Engineer: The target is human mitochondrial genome maintenance exonuclease 1 (MGME1).

Target sequence: VPQNWFPIFNPERSDKPNASDPSVPLKIPLQRNVIPSVTRVLQQTMTKQQVFLLERWKQRMILELGEDGFKEYTSNVFLQGKRFHEALESILSPQETLKERDENLLKSGYIESVQHILKDVSGVRALESAVQHETLNYIGLLDCVAEYQGKLCVIDWKTSEKPKPFIQSTFDNPLQVVAYMGAMNHDTNYSFQVQCGLIVVAYKDGSPAHPHFMDAELCSQYWTKWLLRLEEYTEKKKNQ

Starting minibinder: SPELAEELVQSIEWLAKEVEELARMGDLWYAAWMARMAVDFAEDLGDPELVRRAAELIVRVARIAGRPELVEEAIRVFEELARRNPDPEIREIAEEAIRRLREL

This is the structural model for those sequences.
Amino acid sequence: VPQNWFPIFNPERSDKPNASDPSVPLKIPLQRNVIPSVTRVLQQTMTKQQVFLLERWKQRMILELGEDGFKEYTSNVFLQGKRFHEALESILSPQETLKERDENLLKSGYIESVQHILKDVSGVRALESAVQHETLNYIGLLDCVAEYQGKLCVIDWKTSEKPKPFIQSTFDNPLQVVAYMGAMNHDTNYSFQVQCGLIVVAYKDGSPAHPHFMDAELCSQYWTKWLLRLEEYTEKKKNQ
Amino acid sequence: SPELAEELVQSIEWLAKEVEELARMGDLWYAAWMARMAVDFAEDLGDPELVRRAAELIVRVARIAGRPELVEEAIRVFEELARRNPDPEIREIAEEAIRRLREL
């Protein structure tokens, strides 16, 4: 149980869509500051076991591919993820037309993978938008806030090549989503709040993406785990 | 080395605790995902004891979840393990796990 518990939801905010929703999704710029990002907190508070397993996987990959091969592999994975997020922002932005989009950006297995998800996504409220929790002192950059099958969600898009041991930060994806949610719900740049999360895992070969929906109850349980990670991070920085 | 094996055992046990917690939270998808990782790491090491511990993890998750789709996925994992693995002890572990899963 965290020592400094704080609620994920803001009772002063409505969870109902505003009838005068803006025609353009919010894109709050990320500002430089000294407070930690969600991803840094999670990276700096990995358990000894998580670190050990990641290093084992890395060593096996290096043995198989060589150091240069491993660097190329990881570079390609990051590039594909970046292009995927760029494509999704373009697709979901109401200001862009199909003629303004890079055709090569739209021709990927990952985009094919999410097509069935995208048809259930509507009412986009934010895209690639900064969030800050002013009380708990952390920041993030969320991927998307939109309705999925009628539920307003913080949506996080993930890429996955066919099952490999230990892909990226799979353990902590739900914590990342709820950390963004809690920050947005208490960020003065936003006038609404969100109680649900969605993690979408897209596949390189175009196989149908897996949607992982998290209702308010599950998000509240993951929020407690996020608060523990943030508390651990803060304690580590005090002792340095 | 013995120290490496000890850390691997501790890491698989850590995965087991996380999987049980996720199942109790009702996040069946993440629980199953982590359980499969435990099996994959145990098999990659080729240690029948670690495979046995990971197999017990999947059976426990399936029992806690009470969901037919997770039982079916778990059976497929162990059927593939039994088919491809040349170690008869690991094949026996997989076959026992399948039997236990079918009794759920």
């Amino acid at each position: 149980v965290p020592q400094n518990w704080f609620p994920i939801f803001n009772p002063e905010r409505s969870d109902k869509p505003n009838a005068s929703d803006p025609s353009v999704p919010l894109k709050i710029p990320l500002q430089r500051n000294v407070i930690p990002s969600v991803t840094r907190v999670l990276q700096q508070t990995m358990t000894k076991q998580q670190v050990f397993l990641l290093e084992r996987w890395k060593q096996r990959m290096i043995l198989e591919l060589g150091e240069d091969g491993f660097k190329e592999y990881t570079s390609n994975v990051f590039l594909q993820g970046k292009r995927f997020h760029e494509a999704l922002e373009s697709i979901l932005s109401p200001q862009e037309t199909l003629k303004e989009r890079d055709e090569n950006l739209l021709k990927s297995g990952y985009i094919e993978s999410v097509q069935h998800i995208l048809k259930d996504v509507s009412g986009v409220r934010a895209l690639e938008s900064a969030v800050q929790h002013e009380t708990l002192n952390y920041i993030g950059l969320l991927d998307c806030v939109a309705e999925y099958q009628g539920k307003l969600c913080v949506i996080d898009w993930k890429t996955s090549e066919k099952p490999k041991p230990f892909i990226q930060s799979t353990f902590d994806n739900p914590l990342q989503v709820v950390a963004y949610m809690g920050a947005m719900n208490h960020d003065t740049n936003y006038s609404f709040q969100v109680q649900c999360g969605l993690i979408v895992v897209a596949y390189k070969d175009g196989s149908p993406a897996h949607p992982h929906f998290m209702d308010a109850e599950l998000c509240s349980q993951y929020w407690t785990k996020w608060l523990l990670r943030l508390e651990e991070y803060t304690e580590k920085k005090k002792n340095q | 080395s013995p120290e490496l094996a000890e850390e691997l055992v501790q890491s698989i046990e850590w995965l087991a605790k996380e999987v049980e917690e996720l199942a109790r939270m009702g996040d069946l998808w993440y629980a199953a995902w982590m359980a499969r990782m435990a099996v994959d790491f145990a098999e990659d090491l080729g240690d029948p004891e670690l495979v046995r511990r990971a197999a017990e993890l999947i059976v426990r998750v399936a029992r806690i979840a009470g969901r037919p789709e997770l039982v079916e996925e778990a059976i497929r994992v162990f059927e593939e393990l039994a088919r491809r693995n040349p170690d008869p002890e690991i094949r026996e572990i997989a076959e026992e796990a399948i039997r236990r899963l079918r009794e759920l």

Analyst: All structures and binding effects here are computed, not measured.

Engineer: The first mutant changes binder Ala23 to Leu, Arg60 to Ala and Arg63 to Leu. Is it predicted to bind more tightly or more loosely than the starting design?

Analyst: More tightly, so it becomes the working design. Position 23 is in helix 1, and the other two are in helix 3. None has a lasting contact with the target before or after, so contacts don't explain the gain.

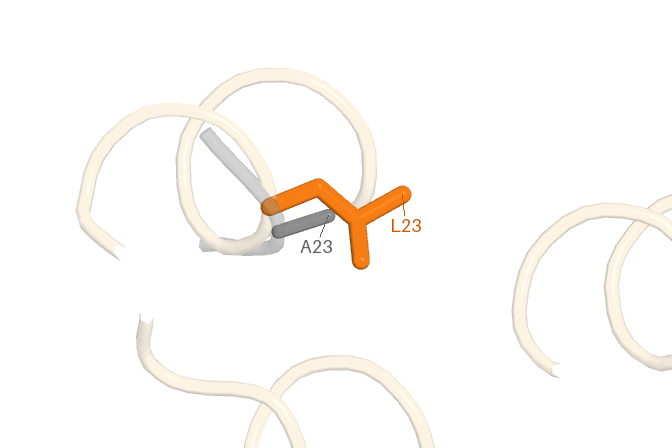
Binder Ala23 to Leu, with the old side chain gray and the new one orange; target residues, blue in close-ups, are too distant to appear. Throughout, dashed lines are the polar contacts of just the one model drawn; some don't hold up in repeat predictions, and the text doesn't count them.

Engineer: Does changing binder Ala60 to Arg, Val61 to Leu and Leu63 to Arg bring stronger predicted binding than the working design has?

Analyst: No, it roughly matches the working design, which stays. These helix 3 positions make no stable contact with the target in either version.

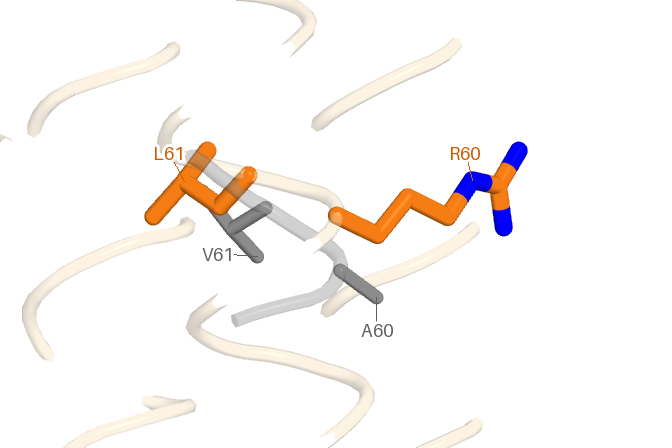
Binder Ala60 to Arg and Val61 to Leu, with no target residue near enough to draw.

Engineer: Do binder Arg53 to Leu, Ala60 to Leu and Leu63 to Arg cost us any predicted binding?

Analyst: Yes, a great deal, and they are dropped. Old and new side chains alike sit in helix 3 without engaging the target. The new leucines might disturb how the binder folds, but the contacts offer no explanation.

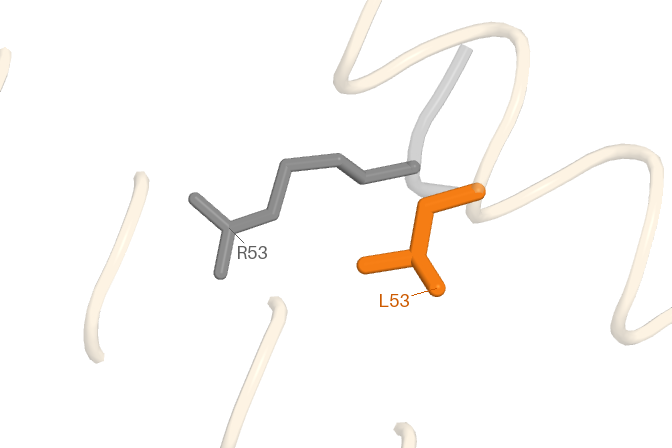
Binder Arg53 to Leu, with no target residue in range.

Engineer: With binder Ile58 to Leu, Ala60 to Arg and Leu63 to Arg, is modelled binding tighter or looser?

Analyst: Neither, so the working design stands. These helix 3 residues stay off the target, though contacts shift elsewhere. Binder Trp29 gains packing against target Pro165 and loses it against His210. Binder Trp33 gains a hydrogen bond to target Thr170, while binder Tyr30 loses one to that residue's backbone. Such shifts may offset each other.

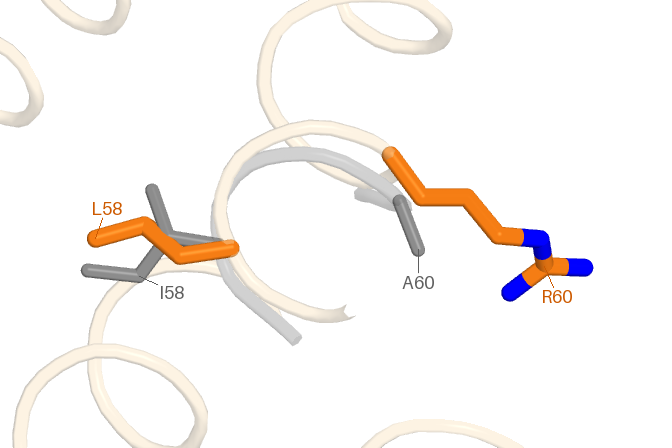
Binder Ile58 to Leu and Ala60 to Arg, with no target residue close enough to show.

Engineer: Do binder Ala32 to Ile, Ala60 to Arg and Leu63 to Arg strengthen predicted binding?

Analyst: No, it weakens, and the mutant is set aside. None of these residues holds a target contact before or after, and the loss comes despite a salt bridge gained between binder Asp44 and target Arg60. A branched isoleucine may fit poorly where helix 2 has a small alanine, but that is an inference.

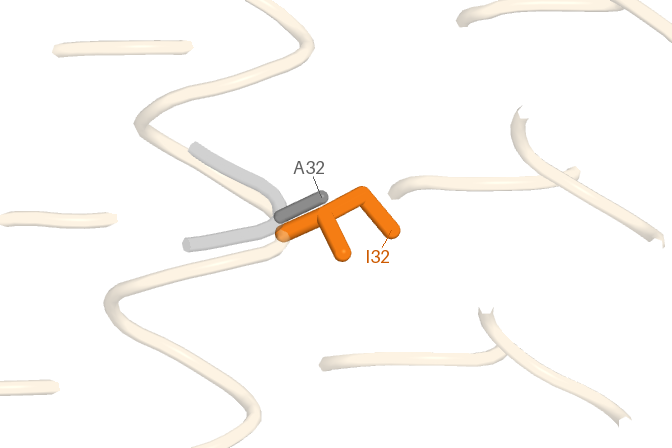
Binder Ala32 to Ile, with no target residue nearby.

Engineer: Is there a predicted cost to making only the binder replacements Ala60 to Arg and Leu63 to Arg?

Analyst: No, there is a slight gain, and this becomes the working design. Neither helix 3 position engages the target either way, so the reason is unclear. With both arginines restored, only Leu23 differs from the start, which credits the earlier improvement to Ala23 to Leu. It may help indirectly, by firming up the binder's own packing.

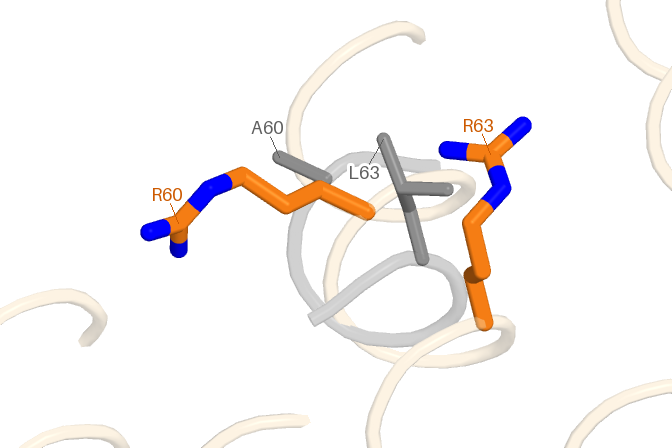
Binder Ala60 to Arg and Leu63 to Arg, with the target too distant to draw.

Engineer: Does binder Glu43 to Leu make a tighter or a looser binder in the predictions?

Analyst: Neither, and we keep the glutamate. This helix 2 position has no persistent partner on the target, whether it is charged or hydrophobic.

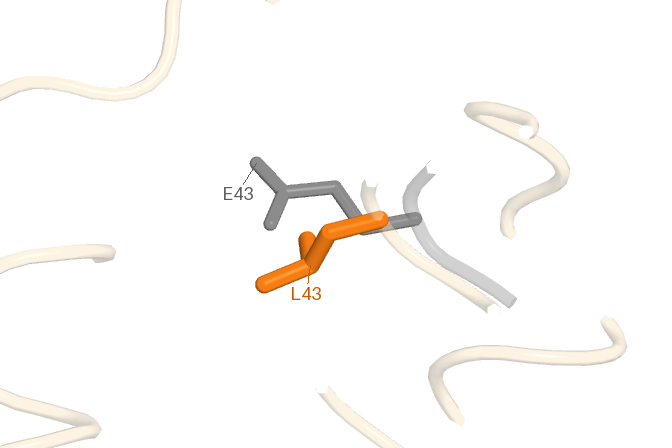
Binder Glu43 to Leu, with no target residue in range.

Engineer: Should we expect stronger binding from binder Leu4 to Phe, Asp40 to Ala and Asp44 to Trp?

Analyst: No, predicted binding weakens, so none is kept. In helix 1, Phe4 retains the leucine's contact with target Phe52 and also reaches Arg56. In helix 2, Ala40 gives up a salt bridge to target Arg60, while Trp44 trades a salt bridge to target Arg56 for packing against both arginines. These positive target residues probably prefer acidic partners, though the replacements aren't tested separately.

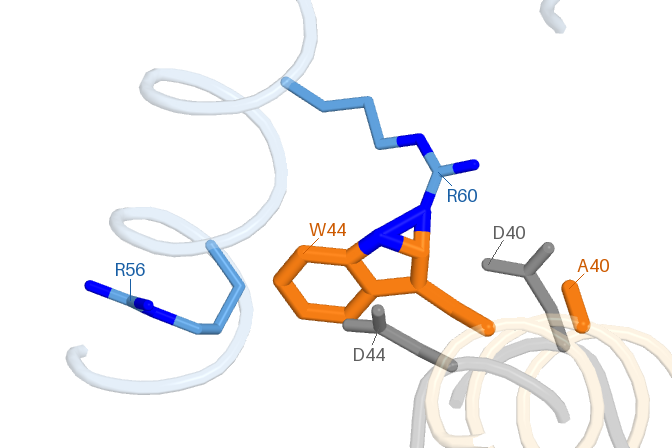
Binder Asp44 to Trp and Asp40 to Ala, beside target Arg56 and Arg60.

Engineer: Do binder Glu20 to Leu, Arg60 to Ala and Arg63 to Leu cost anything in computed binding?

Analyst: Yes, it falls, and the working design stays. Position 20 in helix 1, like the helix 3 pair, has no steady target contact in either form. Elsewhere, binder Tyr30 loses its hydrogen bond to target Asn173, and binder Asp40 its salt bridge to target Arg60, although some new packing appears. The helix 3 pair alone is only slightly unfavorable, so Leu20 probably adds to the loss.

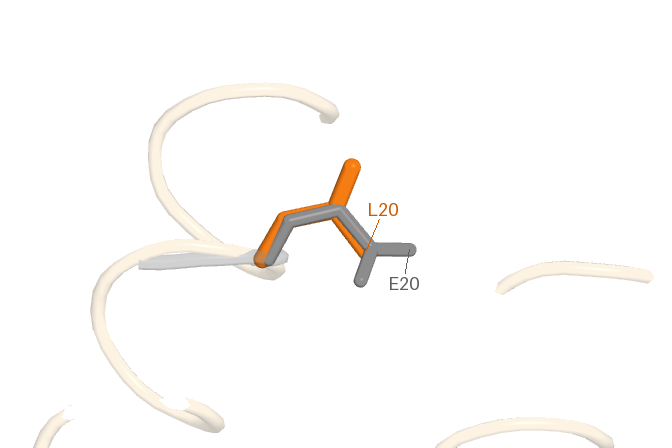
Binder Glu20 to Leu, with no target residue near enough to show.

Engineer: Is the mutant with binder Leu22 to Met and Trp29 to Leu predicted to be tighter or looser?

Analyst: Slightly looser, so it isn't carried forward. Met22 in helix 1 rests against target Tyr222, as the leucine does. In helix 2, Trp29 lies against target His210 and His212 and hydrogen-bonds to His210, whereas Leu29 keeps only the His212 contact. Leucine lacks the broad ring and its hydrogen-bond donor, which could explain the dip, although Met22 may contribute.

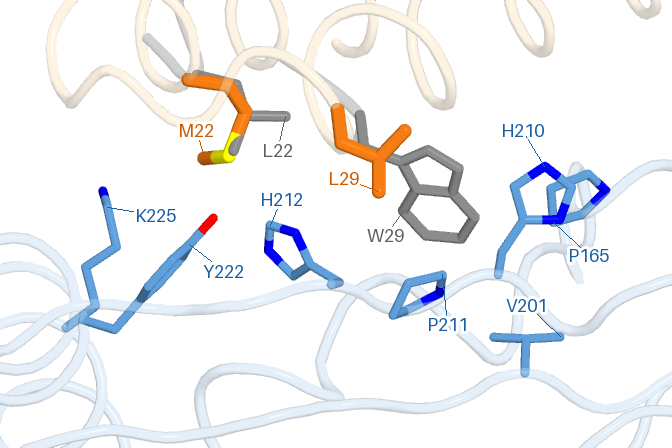
Binder Trp29 to Leu and Leu22 to Met, with target residues including His210, His212 and Tyr222.

Engineer: Do binder Ala5 to Leu and Val9 to Leu bring about stronger modelled binding?

Analyst: No, it is about level, and the working design is unchanged. Neither helix 1 position settles against the target before or after. Contacts elsewhere shift both ways: binder Leu4 picks up target Arg56, for example, while binder Ser11 leaves target Gln49.

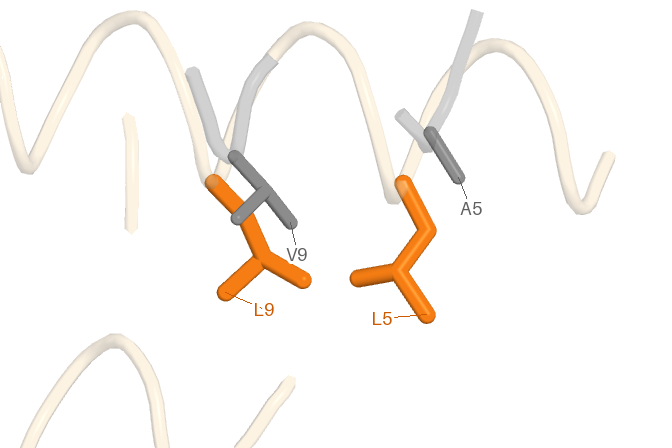
Binder Ala5 to Leu and Val9 to Leu, with no target residue nearby.

Engineer: Do we give up any predicted binding with binder Ala16 to Leu, Met37 to Leu and Arg67 to Ser?

Analyst: No, we gain, and this becomes the working design. Only position 37, in helix 2, contacts the target, and both methionine and leucine there meet target Ile167 and Phe171. The less flexible leucine may suit that hydrophobic patch, or Leu16 in helix 1 and Ser67 in a loop may act indirectly. No single replacement can take the credit.

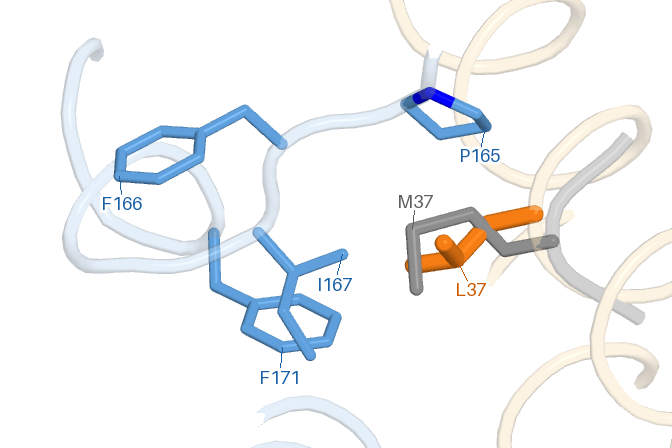
Binder Met37 to Leu, beside target Pro165, Phe166, Ile167 and Phe171.

Engineer: Is binding expected to be tighter or looser with binder Trp14 to His?

Analyst: Looser, so the tryptophan stays. From helix 1, it spans target Gln49, Gln50, Leu53 and Phe171, while histidine reaches only Thr47 and Gln49. Binder Leu15 also loses touch with target Phe171. The smaller, more polar ring probably covers the hydrophobic patch less well, and new hydrogen bonds elsewhere, such as binder Glu18 to target Gln50, apparently don't compensate.

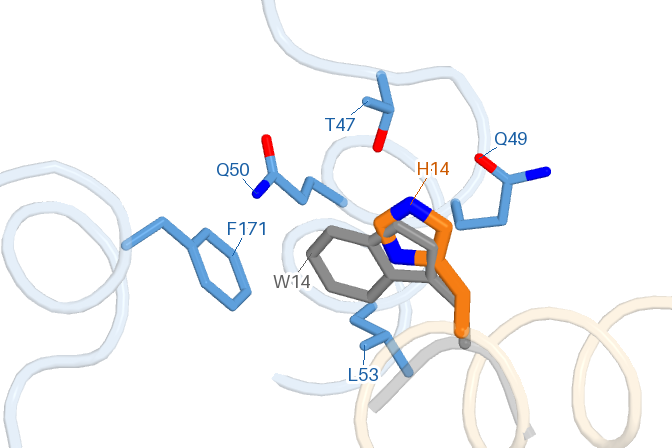
Binder Trp14 to His, among target Thr47, Gln49, Gln50, Leu53 and Phe171.

Engineer: Does binder Tyr30 to Phe give stronger predicted binding?

Analyst: No, it about matches the working design, and tyrosine stays. Removing the hydroxyl from this helix 2 residue removes its hydrogen bond to target Asn173. The ring still sits against target Pro174 and His212, and now meets Thr170 and Phe171 too. Either the hydrogen bond adds little or the new packing makes up for it.

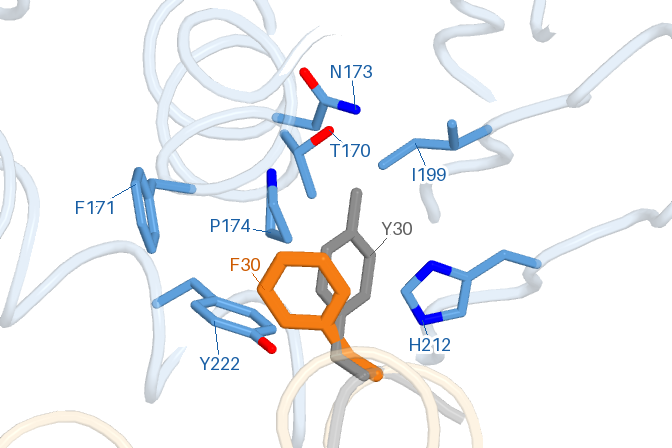
Binder Tyr30 to Phe, with target residues including Thr170, Phe171, Asn173, Pro174 and His212.

Engineer: Which design comes out best overall?

Analyst: The one carrying Ala16 to Leu, Ala23 to Leu, Met37 to Leu and Arg67 to Ser. It is predicted to bind far better than the start, and its interface is modelled with confidence.

Final sequence: SPELAEELVQSIEWLLKEVEELLRMGDLWYAAWMARLAVDFAEDLGDPELVRRAAELIVRVARIAGSPELVEEAIRVFEELARRNPDPEIREIAEEAIRRLREL

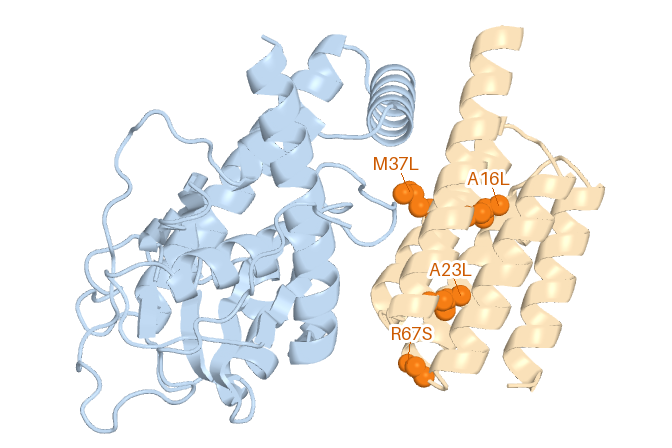
The final complex, with the target pale blue, the binder pale orange and side chains that differ from the start as orange spheres.

Engineer: What does this target want from a binder?

Analyst: The predictions favor hydrophobic cover from helices 1 and 2. Binder Trp14, Leu15, Trp33, Met34, Leu37 and Phe41 gather around target Leu53, Ile167 and Phe171, with the clearest evidence for a large ring at position 14. Near target His210 and His212, tryptophan seems preferable at binder position 29, while position 30 accepts tyrosine or phenylalanine.

Acidic residues complete the modelled interface. Binder Asp40 and Asp44 pair with the patch formed by target Arg56 and Arg60. Binder Glu21 pairs with target Lys225, and binder Asp27 hydrogen-bonds to target His212 and Tyr222, though neither is tested by replacement.

Away from the interface, the predictions favor binder Leu23, but added hydrophobic bulk is no general recipe: mutants containing Leu20, Ile32 or, especially, Leu53 with Leu60 fare worse. They also argue against shrinking Trp14 to histidine and, less certainly, against trading the aspartates that face the target's arginines for nonpolar side chains.